Side-chain swaps in a minibinder for bacterial GrpE

Target, the bacterial protein GrpE: MLSNKSGLWKSAEMTRKETLYGMKHTDRKEEETIVPESSEEQIQKIAEGEAGAGDDRESLKAELELKEKEVAENYDNYLRALADLENYKKRASREKSDLIKFGNENLLRDILPIMDSLDRALETAIKSNDFDSFREGLKLVRDQLLCCLEKYGVEPIPACGQDFDPHVHEAMLEVESDQHEDRKVVDEYERGYLLKGRLLRPSKVSVCKRREK

Starting minibinder: SRPDALEEAMEEYEEIKEEGLSPEEIYEKLKKEKEELIEELEEDGLEELAEFVRENGDLALEKIKKKPSKGAIMFFLFIMKLFKALGEVIKNN

Predicted structure:
């Protein structure tokens, strides 16, 4: 079966219906093999002048087969180019999405110390009644800057009163308190932030330790 | 480590007090500082920050013009130092 499948395989491979461009140039060679004929064969071809129509027909067949081969090669090249384009488009789309989501991460991280300075100034101003216009103005600036950061996907991490979560909080110390439940965040020393769900930095906090008993 | 914006603002406030400037001199000095920072931010392509400085600096300058209180002057100075630092962070990235 395998050795005789050449008839079936030839039929499947070599039919024009199954391959658009595949013409098998099988070993069905004429007597015109690779070795040049003798002079007598050339004389006979000259003497058969009207057979010139047959030579034109063979020349046209050879040209057609060459063109079919060129079409097949061009189509194969087209398919490879199309596949390369698809792969390039997939990579480019992924890289673009990543840049859109996280291209500003380092810049936004470097802005966080400036937010810390603003928060410290607000705390100081709240404790001083001599700075009413200072306090009011600082609150407005802080809200404006935070709104800008939120537009770029930066979110503050809630801390005080929350359950301690090691994914977003960093415990600096434990405190004993009867005003908070065990493992609750008591104080926030440094505000943590997320960028579109990714941790920029954790909140630095203290965590409640339950008294014995 | 680097002085924060509040500390720099306090230092400049004390310098203004020691110079003994009149209210009008204080206003003109601070207005010039605002304009210089706005120009610097605009040259760096930071138009949104420059607009923040303009809006909040003008608010503080109006209060200073009416009454050059410590609070109004400190608010102005803090805004200038804060947004200058922010502009440098953005420029260097």

All structures and outcomes described here are computed predictions, and none comes from an experiment.

How does L82→I + L86→K compare with the starting binder, the first reference?

Prediction: It scores far below it. Both leucines, on binder helix 4, rest against target I114, and L86 also reaches target I111. The variant has no reliable placement, but a charged lysine on this nonpolar patch is the likelier problem.

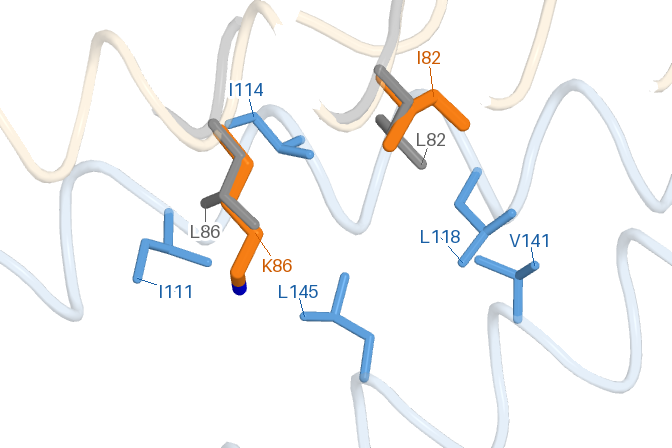
L82→I + L86→K overlaid on the reference pose near target I111 and I114, with old side chains gray, new ones orange and target residues blue. Each close-up shows one of several predicted models, with close polar atoms joined by dashes; the text counts only contacts that most of the models share.

What does G71→Y + M74→D do?

Prediction: The design ranks lower. In the reference, G71 grazes target D130, F131, S133 and F134, while M74 lies against both phenylalanines. The new arrangement is uncertain; tyrosine may crowd the site, and aspartate probably suits those aromatic rings poorly.

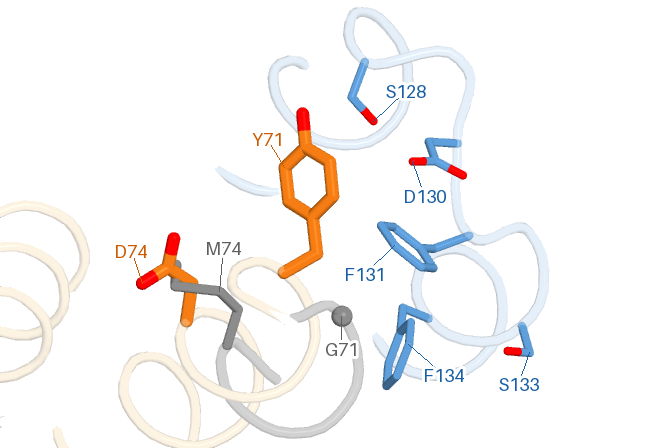
G71→Y + M74→D beside target D130, F131 and F134.

What follows from D4→Q + M74→L?

Prediction: The ranking hardly moves, and the reference stays. Glutamine gives up the salt bridge from binder D4 to target R120, while binder P3 gains contact with target S117 and R120. Leucine keeps methionine's contacts with target F131 and F134, suggesting that another nonpolar side chain can serve there.

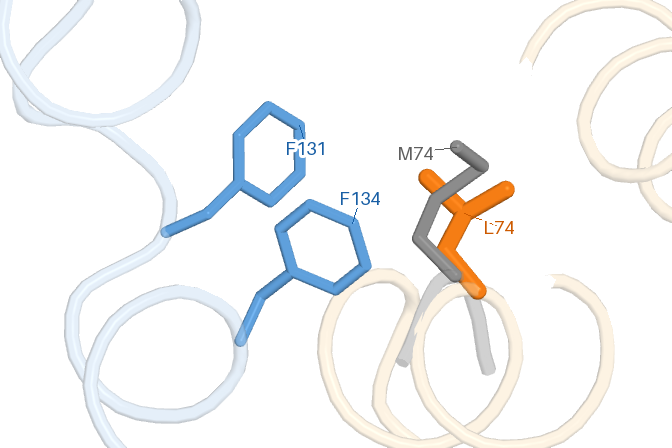
M74→L with target F131 and F134.

How does F75→N + F78→A fare?

Prediction: Predicted binding is weaker. On helix 4, F75 covers target F134, G137, L138 and V141, and F78 meets target S117, L118, A121, F134 and L138. No dependable pose emerges, plausibly because smaller side chains leave this largely hydrophobic surface uncovered.

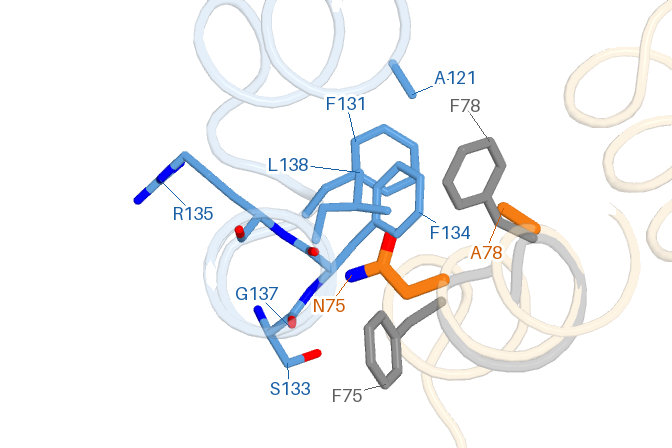
F75→N + F78→A overlaid on the reference pose near target A121, F134, G137 and L138.

Where does F75→A + V89→A rank?

Prediction: It is inferior by the score. The swaps remove the ring lying across target F134, G137, L138 and V141 and trim the valine beside target D110. The variant cannot be placed with confidence, though losing the broad ring contact seems the greater cost.

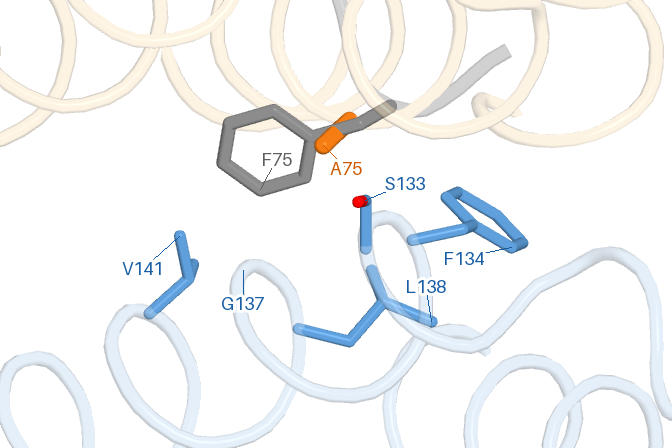
F75→A facing target F134, G137, L138 and V141.

What is the effect of F52→M + V89→A?

Prediction: The design ranks higher and becomes the reference. On helix 3, F52 only brushes target Q144, whereas methionine also brushes L145 and C148. Alanine 89 trades valine's packing against target D110 for glancing contacts with L107, D110 and I114. Elsewhere, binder D4 gains a hydrogen bond to target S117, and binder A85 settles on target I114. Flexible methionine may ease the fit, but neither swap is tested alone.

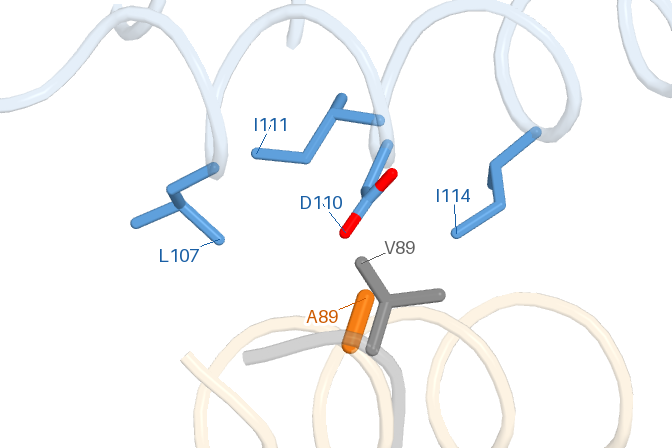
V89→A near target L107, D110 and I114.

What happens with M52→R + A89→G?

Prediction: Modelled binding is much weaker. Both original residues touch the target only lightly, and the variant has no trustworthy pose, so contacts explain little. Arginine may be unwelcome near target L145 and K151, or glycine may loosen helix 4.

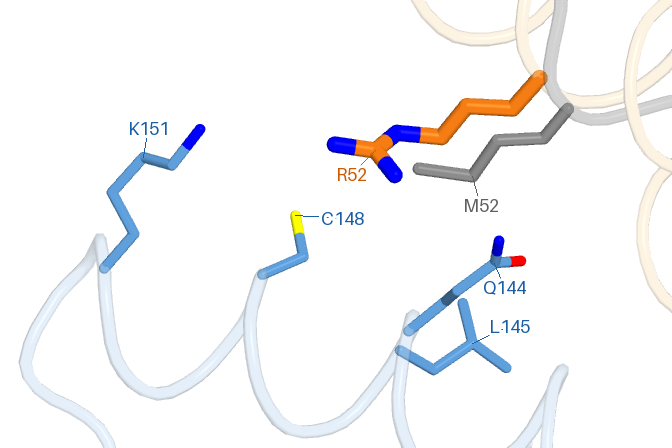
M52→R near target Q144, L145, C148 and K151.

How does F75→Y + A89→Y compare?

Prediction: It ranks far lower. One swap adds a hydroxyl to the ring nestled against target F134, G137, L138 and V141. The other adds bulk where alanine skims target L107, D110 and I114. A buried polar group or crowding could be responsible, but the new geometry is unresolved.

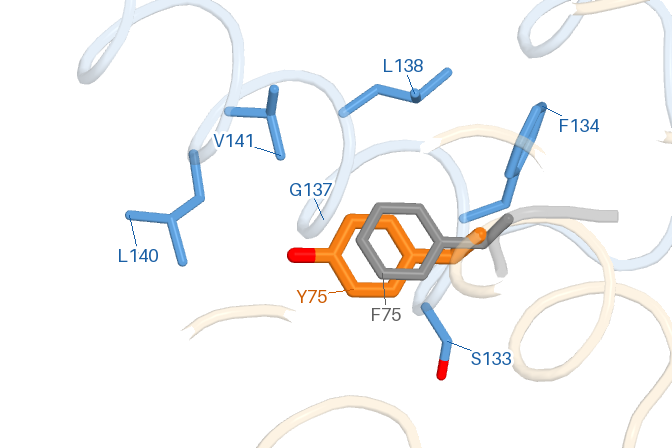
F75→Y beside target F134, G137, L138 and V141.

What comes of G71→E + L82→I?

Prediction: The design scores level with the reference and is not carried forward. Glutamate 71 stays peripheral, grazing target D130 and F134, while binder K70 loses contact with target F131. Isoleucine 82 meets target I114 and L118 just as leucine does. That tolerance points to L86→K as the damaging swap in the first design.

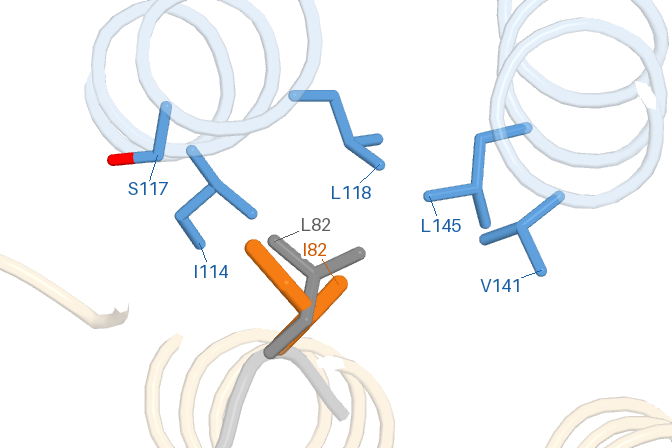
L82→I with target I114 and L118.

How does the binder respond to A85→R + I90→A?

Prediction: The pair is predicted to boost binding, and both swaps enter the reference. Position 85 keeps its contact with target I114, which arginine's long hydrocarbon stem may suit. Alanine 90 only skims target L107, where isoleucine sat firmly, and binder F78 loses target S117. These contacts do not explain the gain.

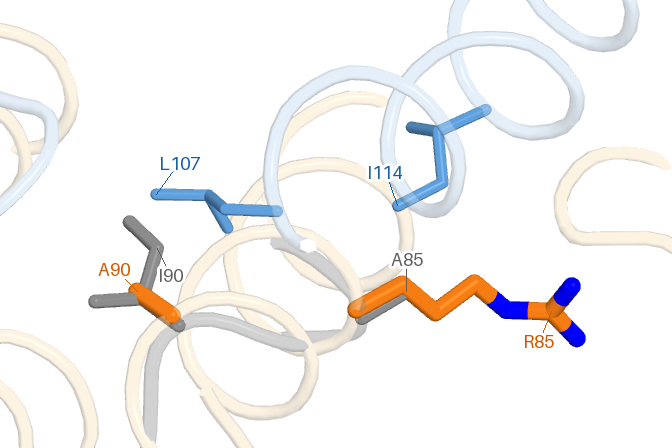
A85→R + I90→A near target L107 and I114.

Where does M52→A + I79→L land?

Prediction: It scores far below the reference. Leucine 79 preserves the contact with target V141, but alanine 52 loses methionine's light touch on target Q144, L145 and C148. The binder shifts: its E48 loses a salt bridge to target K151, and its N56 loses both packing against target V141 and a hydrogen bond to Q144. Either swap could be unseating helix 3.

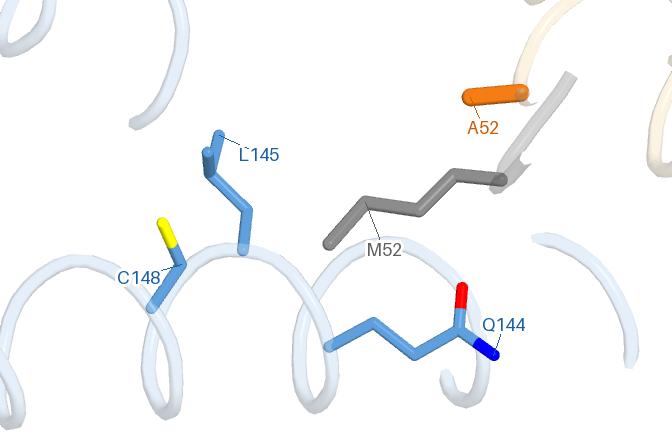
M52→A opposite target Q144, L145 and C148.

What does G45→S + E48→P change?

Prediction: The pair is expected to diminish binding sharply. Loop position 45 has no lasting target contact with either residue. Proline 48 removes the salt bridge to target K151 and may also distort helix 3, while replacing glycine could strain the loop. A new contact between binder M74 and target F134 evidently does not compensate.

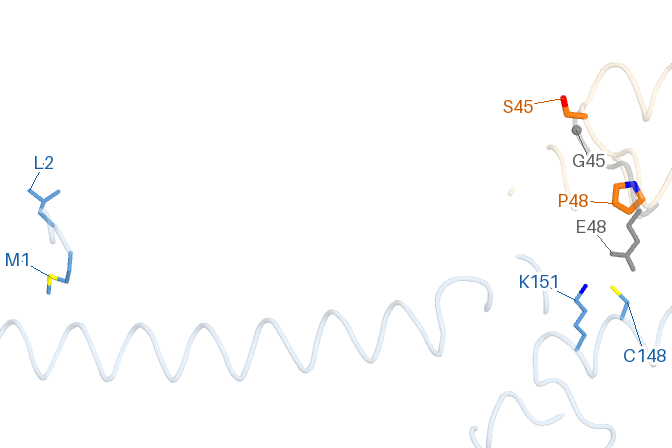
G45→S + E48→P with target C148 and K151.

How does A5→F + A89→V perform?

Prediction: It is superior by the score and takes over as the reference. On helix 1, alanine 5 has no stable partner, whereas phenylalanine reaches target I114 and S117. Valine 89 again leans on target D110. Binder R2 gains contact with target D116 and S117, though it approaches the like-charged R120. Binder L6 loses target A121, and binder N93 loses its hydrogen bond to target D110. Added packing plausibly outweighs these losses, with each swap's share unknown.

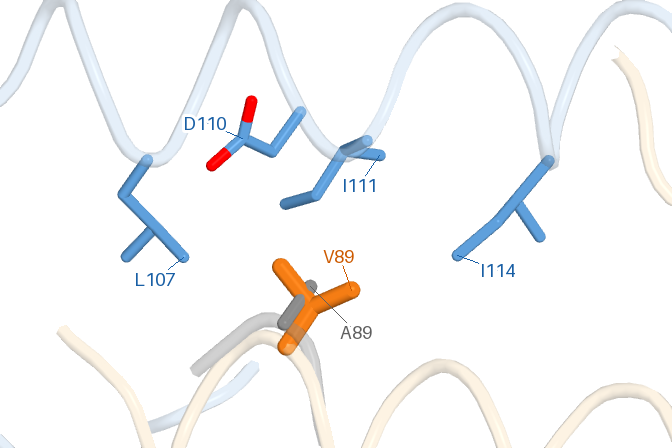
A89→V beside target L107, D110 and I114.

What results from G71→R + L86→F?

Prediction: The design is far inferior by the score. Where glycine made only faint contact, arginine hydrogen-bonds to the backbone of target D130 and lies against F131. Phenylalanine 86 keeps leucine's target partners, I111, I114 and L145. However, binder K63 loses its hydrogen bond to target S133, and binder F78 parts from target F134. Extra bulk at either position may disturb the surrounding fit.

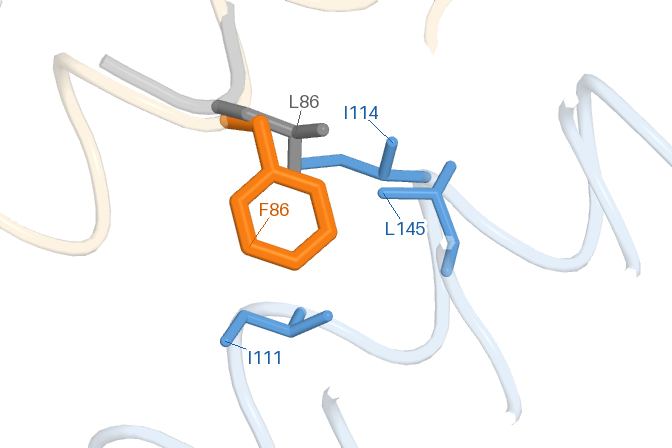
L86→F among target I111, I114 and L145.

How does R2→K + M74→V rank?

Prediction: Computed binding is essentially unchanged, so the reference stands. Lysine 2 exchanges arginine's contacts with target D116, S117 and R120 for a salt bridge to target E190. Valine 74 stays against target F134, and binder L6 regains target A121. The gains and losses appear to balance.

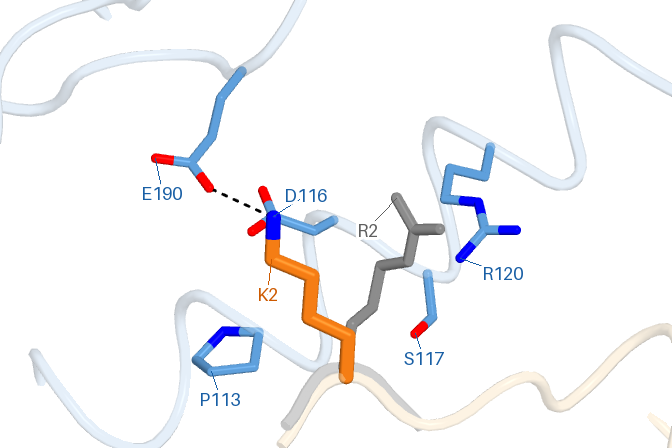
R2→K with target D116, S117, R120 and E190.

The best design overall carries A5→F + F52→M + A85→R + I90→A, with valine restored at position 89. It ranks far higher than the start, and its interface is predicted with confidence.

Its sequence: SRPDFLEEAMEEYEEIKEEGLSPEEIYEKLKKEKEELIEELEEDGLEELAEMVRENGDLALEKIKKKPSKGAIMFFLFIMKLFKRLGEVAKNN

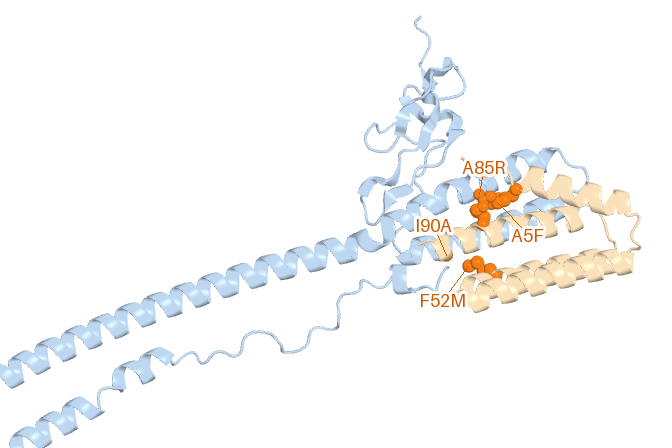
The final complex, with the target pale blue, the binder pale orange and side chains that differ from the start as orange spheres.

What does GrpE want from a binder?

The predictions favor a nonpolar face on helix 4. Binder F75 and F78 supply aromatic rings for target L118, A121, F134, L138 and V141, with binder F83 also meeting V141. Binder L82 and L86 cover target I114, and L86 extends to I111 and L145. Position 82 appears to accept isoleucine, position 74 methionine, leucine or valine, and position 89 alanine or valine.

Around this core, the favored design sets F5 and R85 against target I114 and M52 against target Q144, with alanine at 90. Its polar links run from binder E48, N56 and K63 to target K151, Q144 and S133, respectively.

Because the swaps come in pairs, individual blame is inferred. Still, the predictions disfavor designs that replace the central phenylalanines, put aspartate at 74, put lysine or phenylalanine at 86, place large residues at 71, use alanine or arginine at 52, or trade E48 for proline.